# Reading a Predicted Interface, One Substitution at a Time

Target, the DUF4878 domain-containing protein from a Gammaproteobacteria bacterium: MKKTITLLMILVVSGLAYASNNPSDIIFNYYDALNIGDYKKAYSYLSQERKSVIKENEYVSFHEKAPYKEVYDQFIKYELIKEAILEDTAILELKTKIPAQSIILPIFYSASYMETDTPAGKEELSKFVKKRLKEIGKDVPILYVYGDIVVNMVKENGEWKLAKNKDPQ

Starting binder, a 77-residue minibinder: MKVKVSVEYEDEEFAVEHLKIDIGEDLSEEDRKKALELLEKYEKSKDPEERKKLLDQMAVVVYTPVFRRFANFRNKY

The two are predicted to dock like this:
Amino acid sequence: MKKTITLLMILVVSGLAYASNNPSDIIFNYYDALNIGDYKKAYSYLSQERKSVIKENEYVSFHEKAPYKEVYDQFIKYELIKEAILEDTAILELKTKIPAQSIILPIFYSASYMETDTPAGKEELSKFVKKRLKEIGKDVPILYVYGDIVVNMVKENGEWKLAKNKDPQ
Amino acid sequence: MKVKVSVEYEDEEFAVEHLKIDIGEDLSEEDRKKALELLEKYEKSKDPEERKKLLDQMAVVVYTPVFRRFANFRNKY
Repeated sequence: MKKTITLLMILVVSGLAYASNNPSDIIFNYYDALNIGDYKKAYSYLSQERKSVIKENEYVSFHEKAPYKEVYDQFIKYELIKEAILEDTAILELKTKIPAQSIILPIFYSASYMETDTPAGKEELSKFVKKRLKEIGKDVPILYVYGDIVVNMVKENGEWKLAKNKDPQ
Repeated sequence: MKVKVSVEYEDEEFAVEHLKIDIGEDLSEEDRKKALELLEKYEKSKDPEERKKLLDQMAVVVYTPVFRRFANFRNKY
């Protein structure tokens, strides 16, 4: 008679100086943090150079101003295609799947266009998103777009971090 | 940034309906013209294989700029 051993392992391994994740583990942790709305955790994965451009609270505010983000973020998926590591730098290619429904366009495109840091800007964004939801209906099937993203990473104090994108416009 | 765009859908008519909305919303004049030309050919075609190829071509025109904006948004800060 075989007994089924259920090993309930909730090991939160607080791997401090030991835990040296490879670049791909860090990038997936970063995107997982974005997807669940843990923007402080996401900020912690940024390189010092990226952090110098924006404070943590401003980074959090930037990501929070898309009021329907959690509806659509669950559909964004990433898959590692290539990982090239050279010393303390890395370049990763990620196959990326996003919803192609029209509401995604206004949220990503308008976030920097509409001044959403003010009450008036937040109200305008909210009206725009509500209008778009009416136009496409909530029960309409999801349409997806696939594309590839390149991510640059740098190792700082033994930890992999998201570096600035070095690709030219 | 290398972008190879394709679309996934289960309902062709719904996909075309959403493409039409996205054509009208946020394309350059040049891209809009290309997309509308492909849409006209799609609507006149009765060949299922040709329709699928035209839909794929429309999707590339419409959603390459969409995907680029998404990627740039992720890298803005």

Every structure and binding outcome here is computed; nothing has been measured in a laboratory.

The binder meets the target along three surfaces. Its first strand pairs with a target strand, Ser6 with the target's Tyr146 and Glu8 with Tyr144, through backbone hydrogen bonds. Its first helix passes near the target's Ser102 and Pro141. Its third helix carries Tyr63, Phe67 and Phe70 over a greasy patch that includes the target's Ile98, Leu143 and Val145, then runs on to Phe62, where the binder's chain ends.

Each trial tests one or more substitutions on the parent sequence, meaning the best design so far. A change is carried forward only if the prediction improves.

## The first helix and the Phe62 side

Trial 1. Any binding benefit from combining Met1His, Asp22Ser and Phe73Leu?

Result: None; together they are a predicted liability, and the parent sequence stays. On the first helix, Asp22 hydrogen-bonds to the target's Ser102, while Ser22 only grazes it. On the third helix, Phe73 lies against the target's Phe62, and Leu73 makes much weaker contact. Residue 1 touches the target lightly either way. A likely reason is the loss of both the polar contact and the aromatic one, though the trial can't divide the blame.

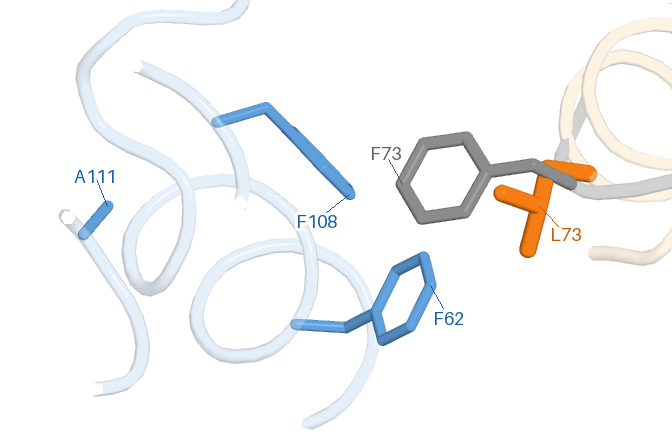
Close-up of Phe73Leu, with the old side chain in gray, the new one in orange and the target's Phe62, Phe108 and Ala111 in blue. Dashes in these pictures mark polar contacts in a single prediction; the discussion ignores those that don't recur across predictions.

Trial 2. Hypothetically, would Ala15Gly make this binder worse at binding the target or better?

Result: Much worse, by prediction, so Ala15 stays. It sits on the first helix and only brushes the target's Leu143. With Gly15, the model no longer settles on a trustworthy placement, so there are no new contacts to interpret. Glycine makes helices more flexible, so the harm may come from a less stable binder rather than from a lost contact.

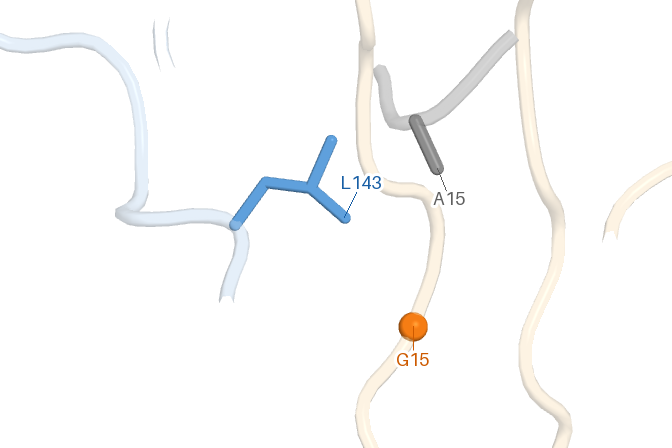
Close-up of Ala15Gly near the target's Leu143, with the variant laid onto the earlier design's pose.

Trial 3. Does the Arg69Lys substitution tend to improve or spoil binding to the target?

Result: It seems to do neither; the prediction is about the same, and the parent sequence is kept. Residue 69 is on the third helix but has no lasting contact with the target as either arginine or lysine. The positive charge is also kept, which probably explains the small effect. Elsewhere, the binder's Phe14 loses its packing against the target's Val140, at no clear cost.

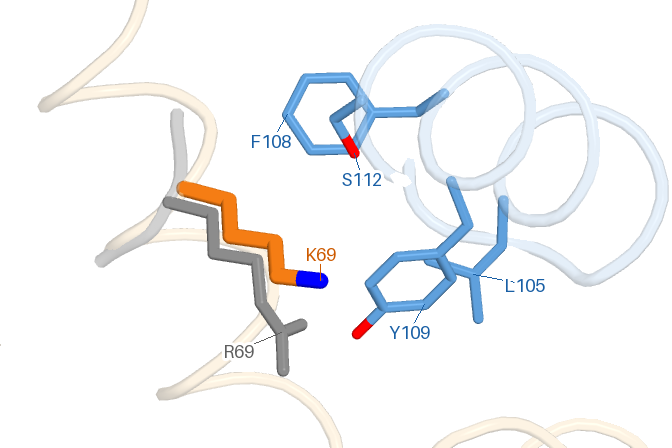
Close-up of Arg69Lys, with the target's Leu105, Phe108, Tyr109 and Ser112 drawn.

## The third helix over the target's strands

Trial 4. Any binding benefit from Phe67Leu?

Result: None; it is a large predicted liability, and Phe67 stays. This third-helix side chain reaches across the target's Thr96, Ile98, Gly147, Asp148 and Ile149. Leu67 keeps Ile98 and picks up Val145, but loses the rest. New contacts from the binder's Met1 and Lys4 don't make up for it. The smaller, non-aromatic side chain probably covers too little of this surface.

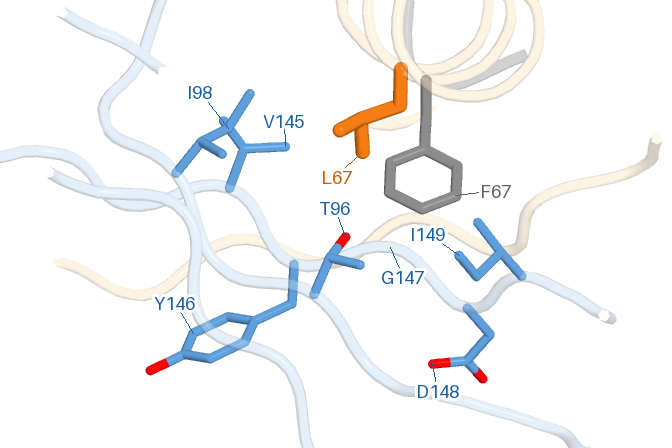
Close-up of Phe67Leu, with the target's Thr96, Ile98, Val145, Tyr146, Gly147, Asp148 and Ile149 drawn.

Trial 5. Hypothetically, would Val66Gln make this binder worse at binding the target or better?

Result: Better, by prediction, and Gln66 joins the parent sequence. Val66, on the third helix, has no steady target contact. Gln66 hydrogen-bonds to the target's Tyr72 and to the backbone of Pro99 and Gln101, and it packs on Ile98 and Gln101. A longer, polar side chain apparently suits this spot because it can reach polar groups that valine cannot satisfy.

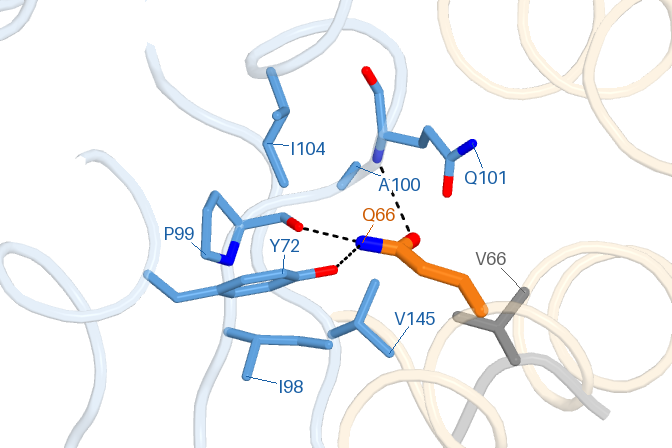
Close-up of Val66Gln, with the target's Tyr72, Ile98, Pro99, Ala100, Gln101, Ile104 and Val145 drawn.

Trial 6. Do Asp22Gly and Phe70Ile, made together, tend to improve or spoil binding?

Result: They tend to spoil it, by prediction, and neither is kept. Asp22 again gives up its hydrogen bonds to the target's Ser102, leaving Gly22 with a faint touch. Phe70, on the third helix, packs on the target's Tyr72, Ile76, Thr96 and Ile98; Ile70 keeps only Tyr72. The binder's Tyr63 gains a hydrogen bond to Ser102, which evidently isn't enough. Lost polar contact and lost aromatic coverage are both plausible causes.

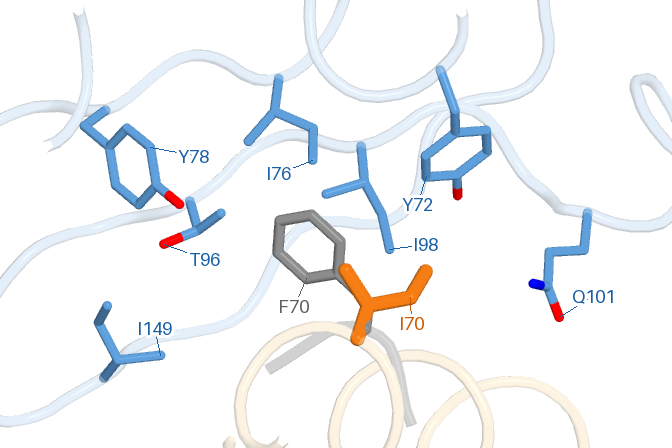
Close-up of Phe70Ile, with the target's Tyr72, Ile76, Tyr78, Thr96, Ile98, Gln101 and Ile149 drawn.

Trial 7. Any binding benefit from Asp22Ala with Tyr77Phe?

Result: None; the pair is a predicted liability, and the parent sequence stands. At the binder's C-terminal end, Phe77 keeps every contact Tyr77 had: a backbone hydrogen bond to the target's Arg50 and packing on Val53, Ile54 and Phe62. Ala22, by contrast, cannot replace the hydrogen bonds from Asp22 to Ser102. That makes position 22 the likelier source of harm, but the trial doesn't isolate it.

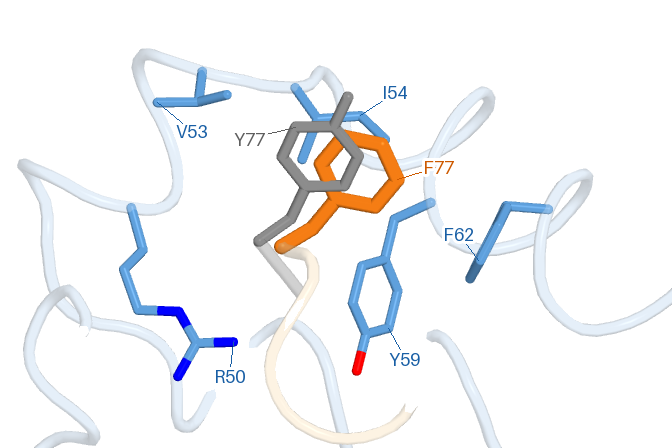
Close-up of Tyr77Phe, with the target's Arg50, Val53, Ile54, Tyr59 and Phe62 drawn.

## The first strand and its neighbors

Trial 8. Hypothetically, would Lys4Arg and Arg74Lys make this binder worse at binding the target or better?

Result: Much worse, by prediction, so both original residues remain. Lys4 only skims the target's Tyr146, Gly147 and Asp148. Arg74, on the third helix, does far more: a salt bridge with the target's Asp73, hydrogen bonds to Asn35 and Tyr78, and packing on Leu34. The variant's placement is too uncertain to read. Lysine keeps the charge but offers fewer hydrogen bonds than arginine, which may matter at position 74.

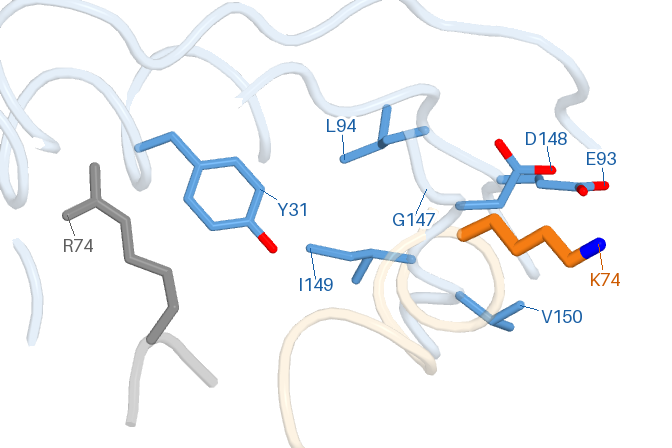
Close-up of Arg74Lys, with the variant laid onto the earlier design's pose and the target's Tyr31, Glu93, Leu94, Gly147, Asp148, Ile149 and Val150 drawn.

Trial 9. Do Ser6Val and Tyr63Arg together tend to improve or spoil binding to the target?

Result: They tend to spoil it, by prediction, and are not carried forward. On the first strand, Val6 packs on the target's Tyr146 but loses the backbone hydrogen bond that Ser6 makes with it. The neighboring pairing between Glu8 and Tyr144 disappears too. On the third helix, Tyr63 covers Ala100, Leu143 and Val145, whereas Arg63 keeps only Val145. A charged side chain is probably a poor match for that greasy patch.

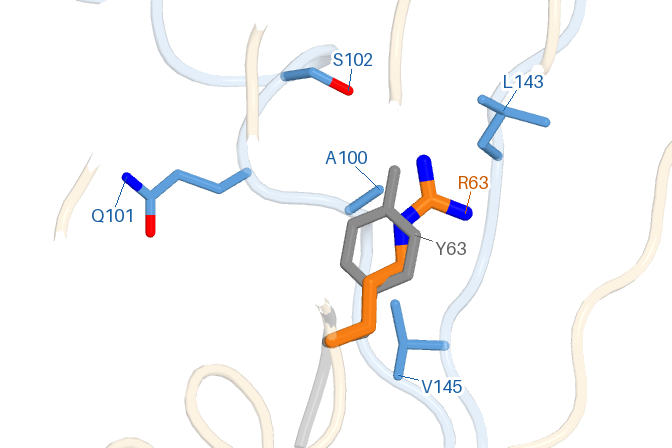
Close-up of Tyr63Arg, with the target's Ala100, Gln101, Ser102, Leu143 and Val145 drawn.

Trial 10. Any binding benefit from Tyr9Phe plus Ala71Glu?

Result: None; the combination is a large predicted liability, and the parent sequence is unchanged. Both original residues touch the target lightly, Tyr9 at Leu143 and Ala71 at Ile149. The variant has no dependable placement, so its contacts can't be compared. Placing a larger, charged glutamate beside greasy Ile149 is one possible cause, but Tyr9Phe comes with it.

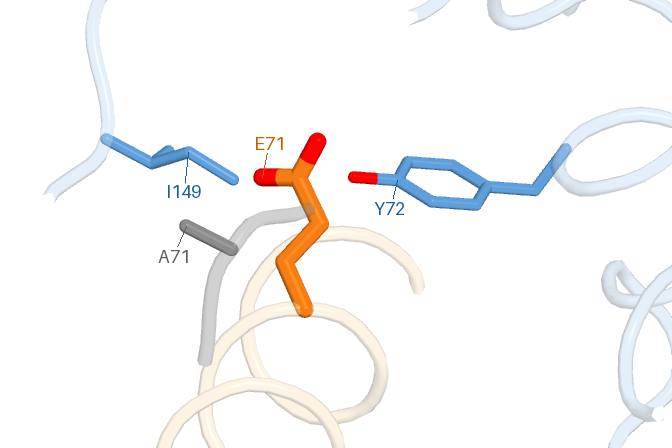
Close-up of Ala71Glu, with the target's Tyr72 and Ile149 drawn.

Trial 11. Hypothetically, would Ser6Thr and Lys76Arg make this binder worse at binding the target or better?

Result: Much worse, by prediction, and neither is kept. The binder as a whole settles into a different pose. Thr6 loses the backbone hydrogen bond with the target's Tyr146, while Arg76, near the end of the third helix, still packs on Phe62 as Lys76 does. The contacts show what is lost but not why such mild changes would shift the binder.

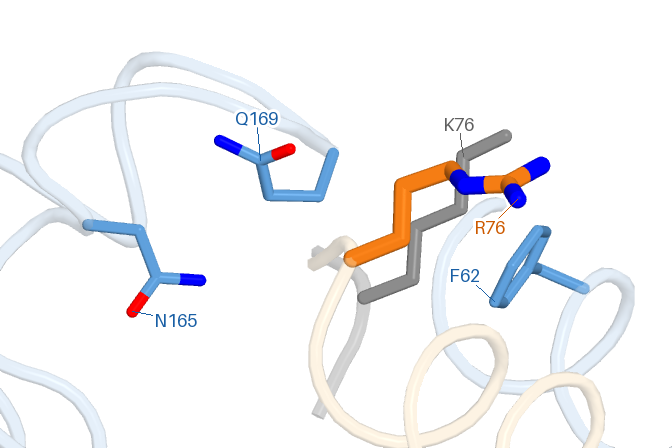
Close-up of Lys76Arg, with the target's Phe62, Asn165 and Gln169 drawn.

Trial 12. Do Tyr63Asn and Gln66Tyr, taken together, tend to improve or spoil binding?

Result: They tend to spoil it, by prediction, so Tyr63 and Gln66 stay. Asn63 keeps Val145 but loses the target's Ala100 and Leu143. Tyr66 packs more widely, adding Ala100, Ile104 and Val145, yet loses the hydrogen bonds to Tyr72 and to the backbone of Gln101. Asp22 also loses its side-chain bond to Ser102. The small, polar Asn63 probably covers the greasy patch poorly, but the two effects can't be separated.

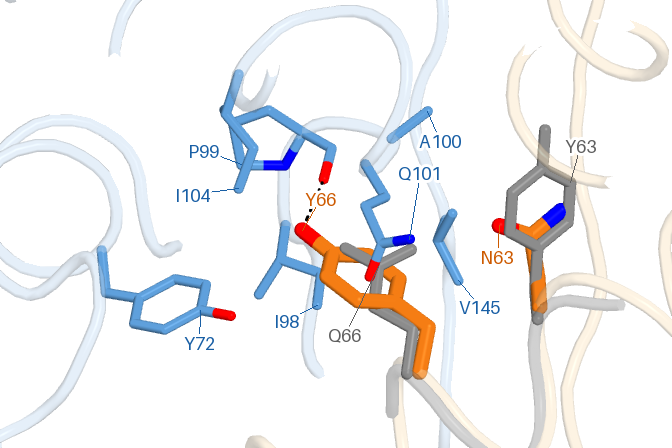
Close-up of Gln66Tyr and Tyr63Asn, with the target's Tyr72, Ile98, Pro99, Ala100, Gln101, Ile104 and Val145 drawn.

## Phe67, Arg74 and the residues around them

Trial 13. Any binding benefit from Val5Trp, Val7Ile and Phe67Asn?

Result: None; the set is a predicted liability, and the parent sequence holds. Near the first strand, Trp5 packs on the target's Val145, Tyr146 and Gly147, and Ile7 adds Val145 to its contact with Leu143. Meanwhile, Asn67 keeps only Ile98 and loses Thr96, Gly147 and Ile149. A small polar side chain is a likely mismatch there, and the gains elsewhere don't compensate.

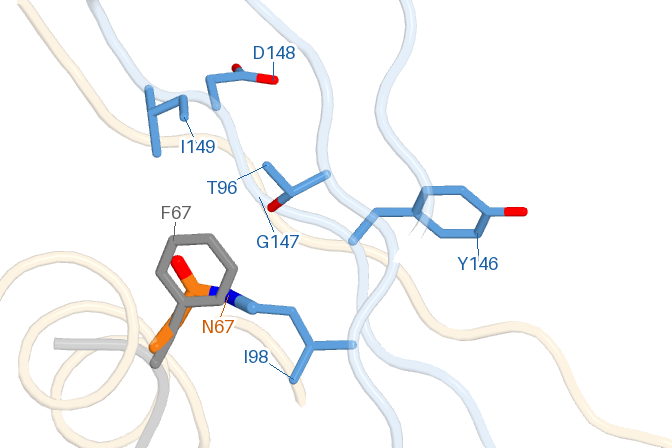
Close-up of Phe67Asn, with the target's Thr96, Ile98, Tyr146, Gly147, Asp148 and Ile149 drawn.

Trial 14. Hypothetically, would Phe67Met and Arg74Ser make this binder worse at binding the target or better?

Result: Much worse, by prediction, and both are dropped. Met67 still packs on Ile98 and Gly147 and adds Val145 and Tyr146, but it loses Thr96 and Ile149. Ser74 gives up the salt bridge with the target's Asp73 and the hydrogen bonds to Asn35 and Tyr78. Serine has neither the charge nor the reach of arginine, a probable part of the damage.

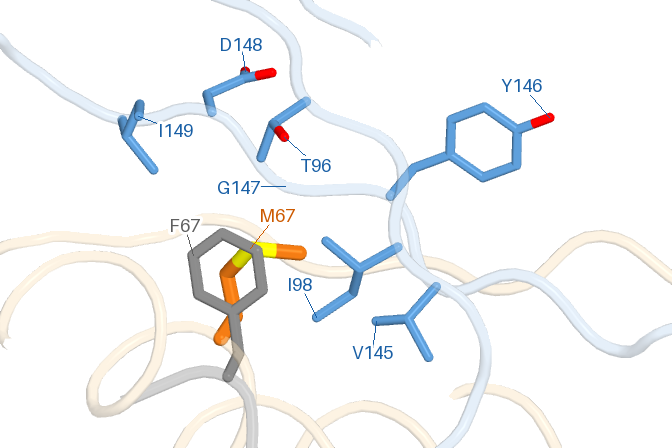
Close-up of Phe67Met, with the target's Thr96, Ile98, Val145, Tyr146, Gly147, Asp148 and Ile149 drawn.

Trial 15. Do Glu8Arg, Phe73Ile and Arg74Ser tend to improve or spoil binding to the target?

Result: They tend to spoil it badly, by prediction, and none is carried forward. Arg8 still packs on the target's Tyr146 but loses the backbone pairing with Tyr144. Ile73 only grazes Phe62, His63 and Ala66, where Phe73 packs firmly. Ser74 again loses the Asp73 salt bridge, keeping just a backbone hydrogen bond to Tyr30. The lost charge pairing is a reasonable suspect, but three changes arrive together.

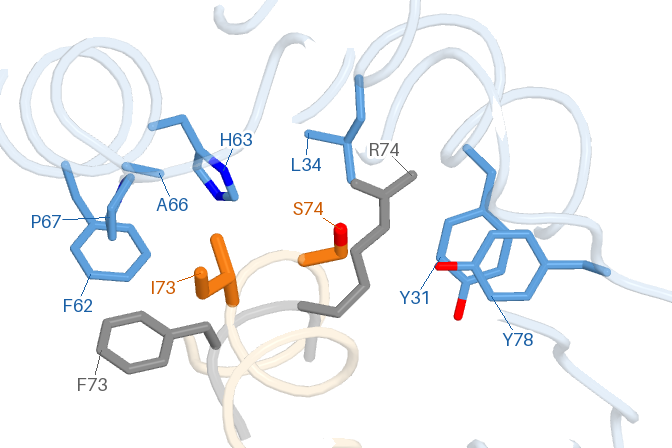
Close-up of Arg74Ser and Phe73Ile, with the target's Tyr31, Leu34, Phe62, His63, Ala66, Pro67 and Tyr78 drawn.

## The outer contacts of the helices and strand

Trial 16. Any binding benefit from His18Val, Glu25Ala and Asn75Asp?

Result: Yes, a predicted benefit, and all three enter the parent sequence. On the first helix, Val18 keeps its packing on the target's Leu143 but gives up a hydrogen bond to Ser102. Ala25, in the following loop, nearly loses touch with Leu105. Asp75, late in the third helix, hydrogen-bonds to Asn165 through its side chain, where Asn75 uses its side chain on Tyr31. Contacts are mostly lost, so they don't explain the gain, and no single change can claim it.

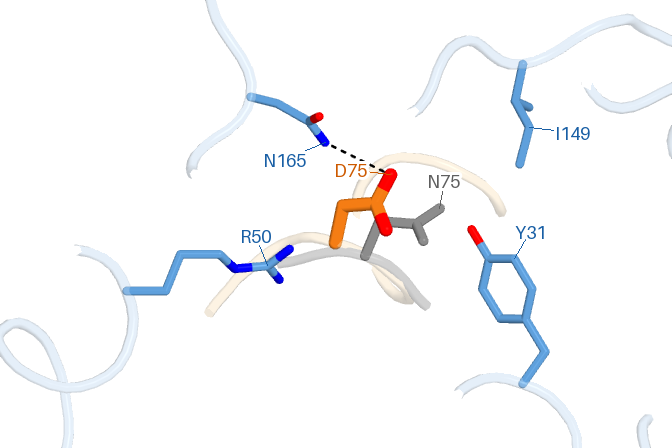
Close-up of Asn75Asp, with the target's Tyr31, Arg50, Ile149 and Asn165 drawn.

Trial 17. Hypothetically, would Val3Asn and Phe70Tyr make this binder worse at binding the target or better?

Result: Neither, by prediction; the outcome is about the same, and the parent sequence stays. Val3, near the binder's start, packs on the target's Gln169, while Asn3 barely meets Asp148. Tyr70 keeps Tyr72 and Ile98 but loses Ile76, Tyr78 and Thr96. Tyrosine's retained aromatic ring may soften the loss, although the contacts alone would suggest a poorer result.

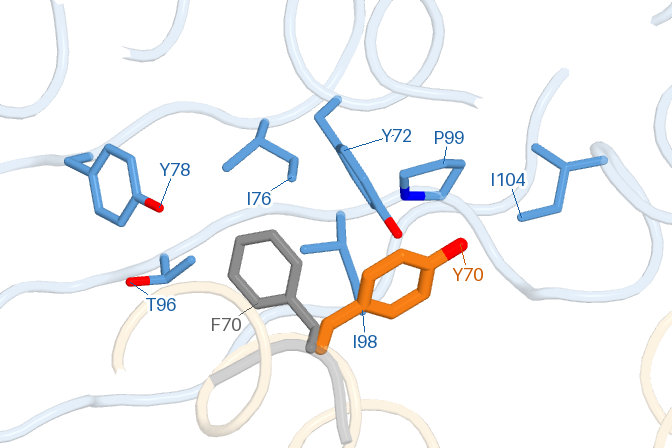
Close-up of Phe70Tyr, with the target's Tyr72, Ile76, Tyr78, Thr96, Ile98, Pro99 and Ile104 drawn.

Trial 18. Do Glu8Lys and Phe73Arg together tend to improve or spoil binding?

Result: They tend to improve it, by prediction, and both are carried forward. Lys8 keeps the strand's backbone pairing with the target's Tyr144 and still packs on Tyr146, though it sits near the like-charged Lys95. Arg73 keeps the packing on Phe62 and Ala66, and its side chain adds a hydrogen bond to the backbone of Phe62. That added bond may help, but the trial doesn't show how much each change contributes.

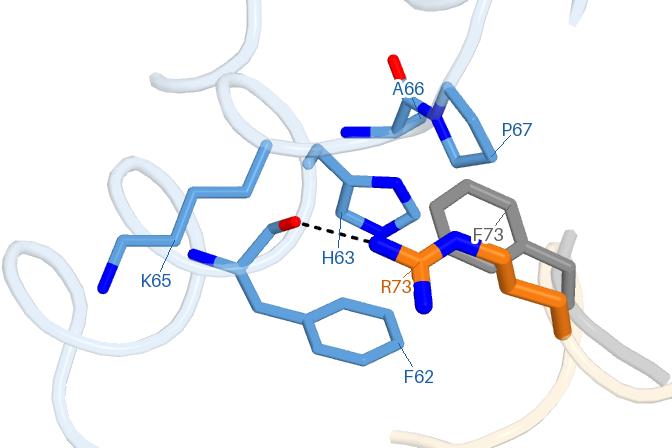
Close-up of Phe73Arg, with the target's Phe62, His63, Lys65, Ala66 and Pro67 drawn.

## The whole interface

The best design overall is the one from this last trial. It carries Glu8Lys, His18Val, Glu25Ala, Val66Gln, Phe73Arg and Asn75Asp, and is predicted to bind far better than the starting binder.

Final binder: MKVKVSVKYEDEEFAVEVLKIDIGADLSEEDRKKALELLEKYEKSKDPEERKKLLDQMAVVVYTPQFRRFANRRDKY

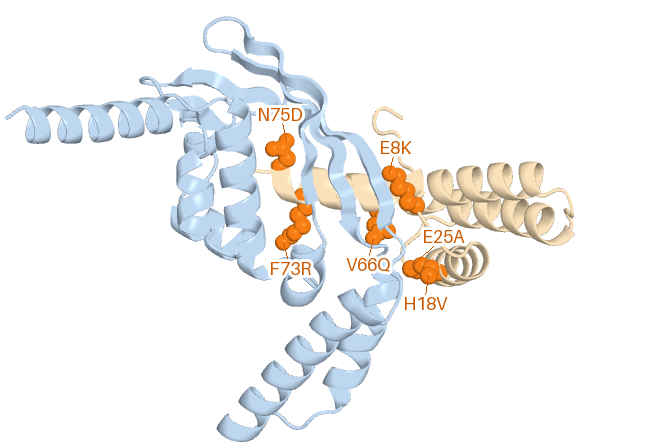
The whole final complex, with the target in pale blue, the binder in pale orange and the side chains that differ from the start shown as orange spheres.

## What this target wants from a binder

The clearest lesson is at position 67. The predictions favor phenylalanine there, over the target's Thr96, Ile98, Gly147 and Ile149. Leucine alone is much worse, and asparagine and methionine also do poorly, though in company. Position 70 favors an aromatic: tyrosine roughly holds its own, while isoleucine appears in a losing pair. Tyr63 is best left as a broad cover for Ala100, Leu143 and Val145.

Around that greasy center, the target seems to reward well-placed polar groups. Gln66, tested alone, earns its place by reaching Tyr72 and the nearby backbone. Asp22 is worth keeping for Ser102, since serine, glycine and alanine all appear in losing combinations. Arg74 looks similarly valuable for Asp73, Asn35 and Tyr78; neither lysine nor serine fares well there, again alongside other changes.

At position 73, arginine is in a winning pair, while leucine and isoleucine are in losing sets, so a side chain that both packs on Phe62 and bonds to its backbone looks promising. At position 8, lysine is in that same winning pair and keeps the strand pairing; arginine, in a losing set, does not.

The predictions also advise against disturbing Ser6, whose backbone pairs with Tyr146, or loosening the first helix at Ala15. Position 69, away from the target, tolerates a swap of like charge. The gains from Val18, Ala25 and Asp75 came as a group, so which of them matters remains open.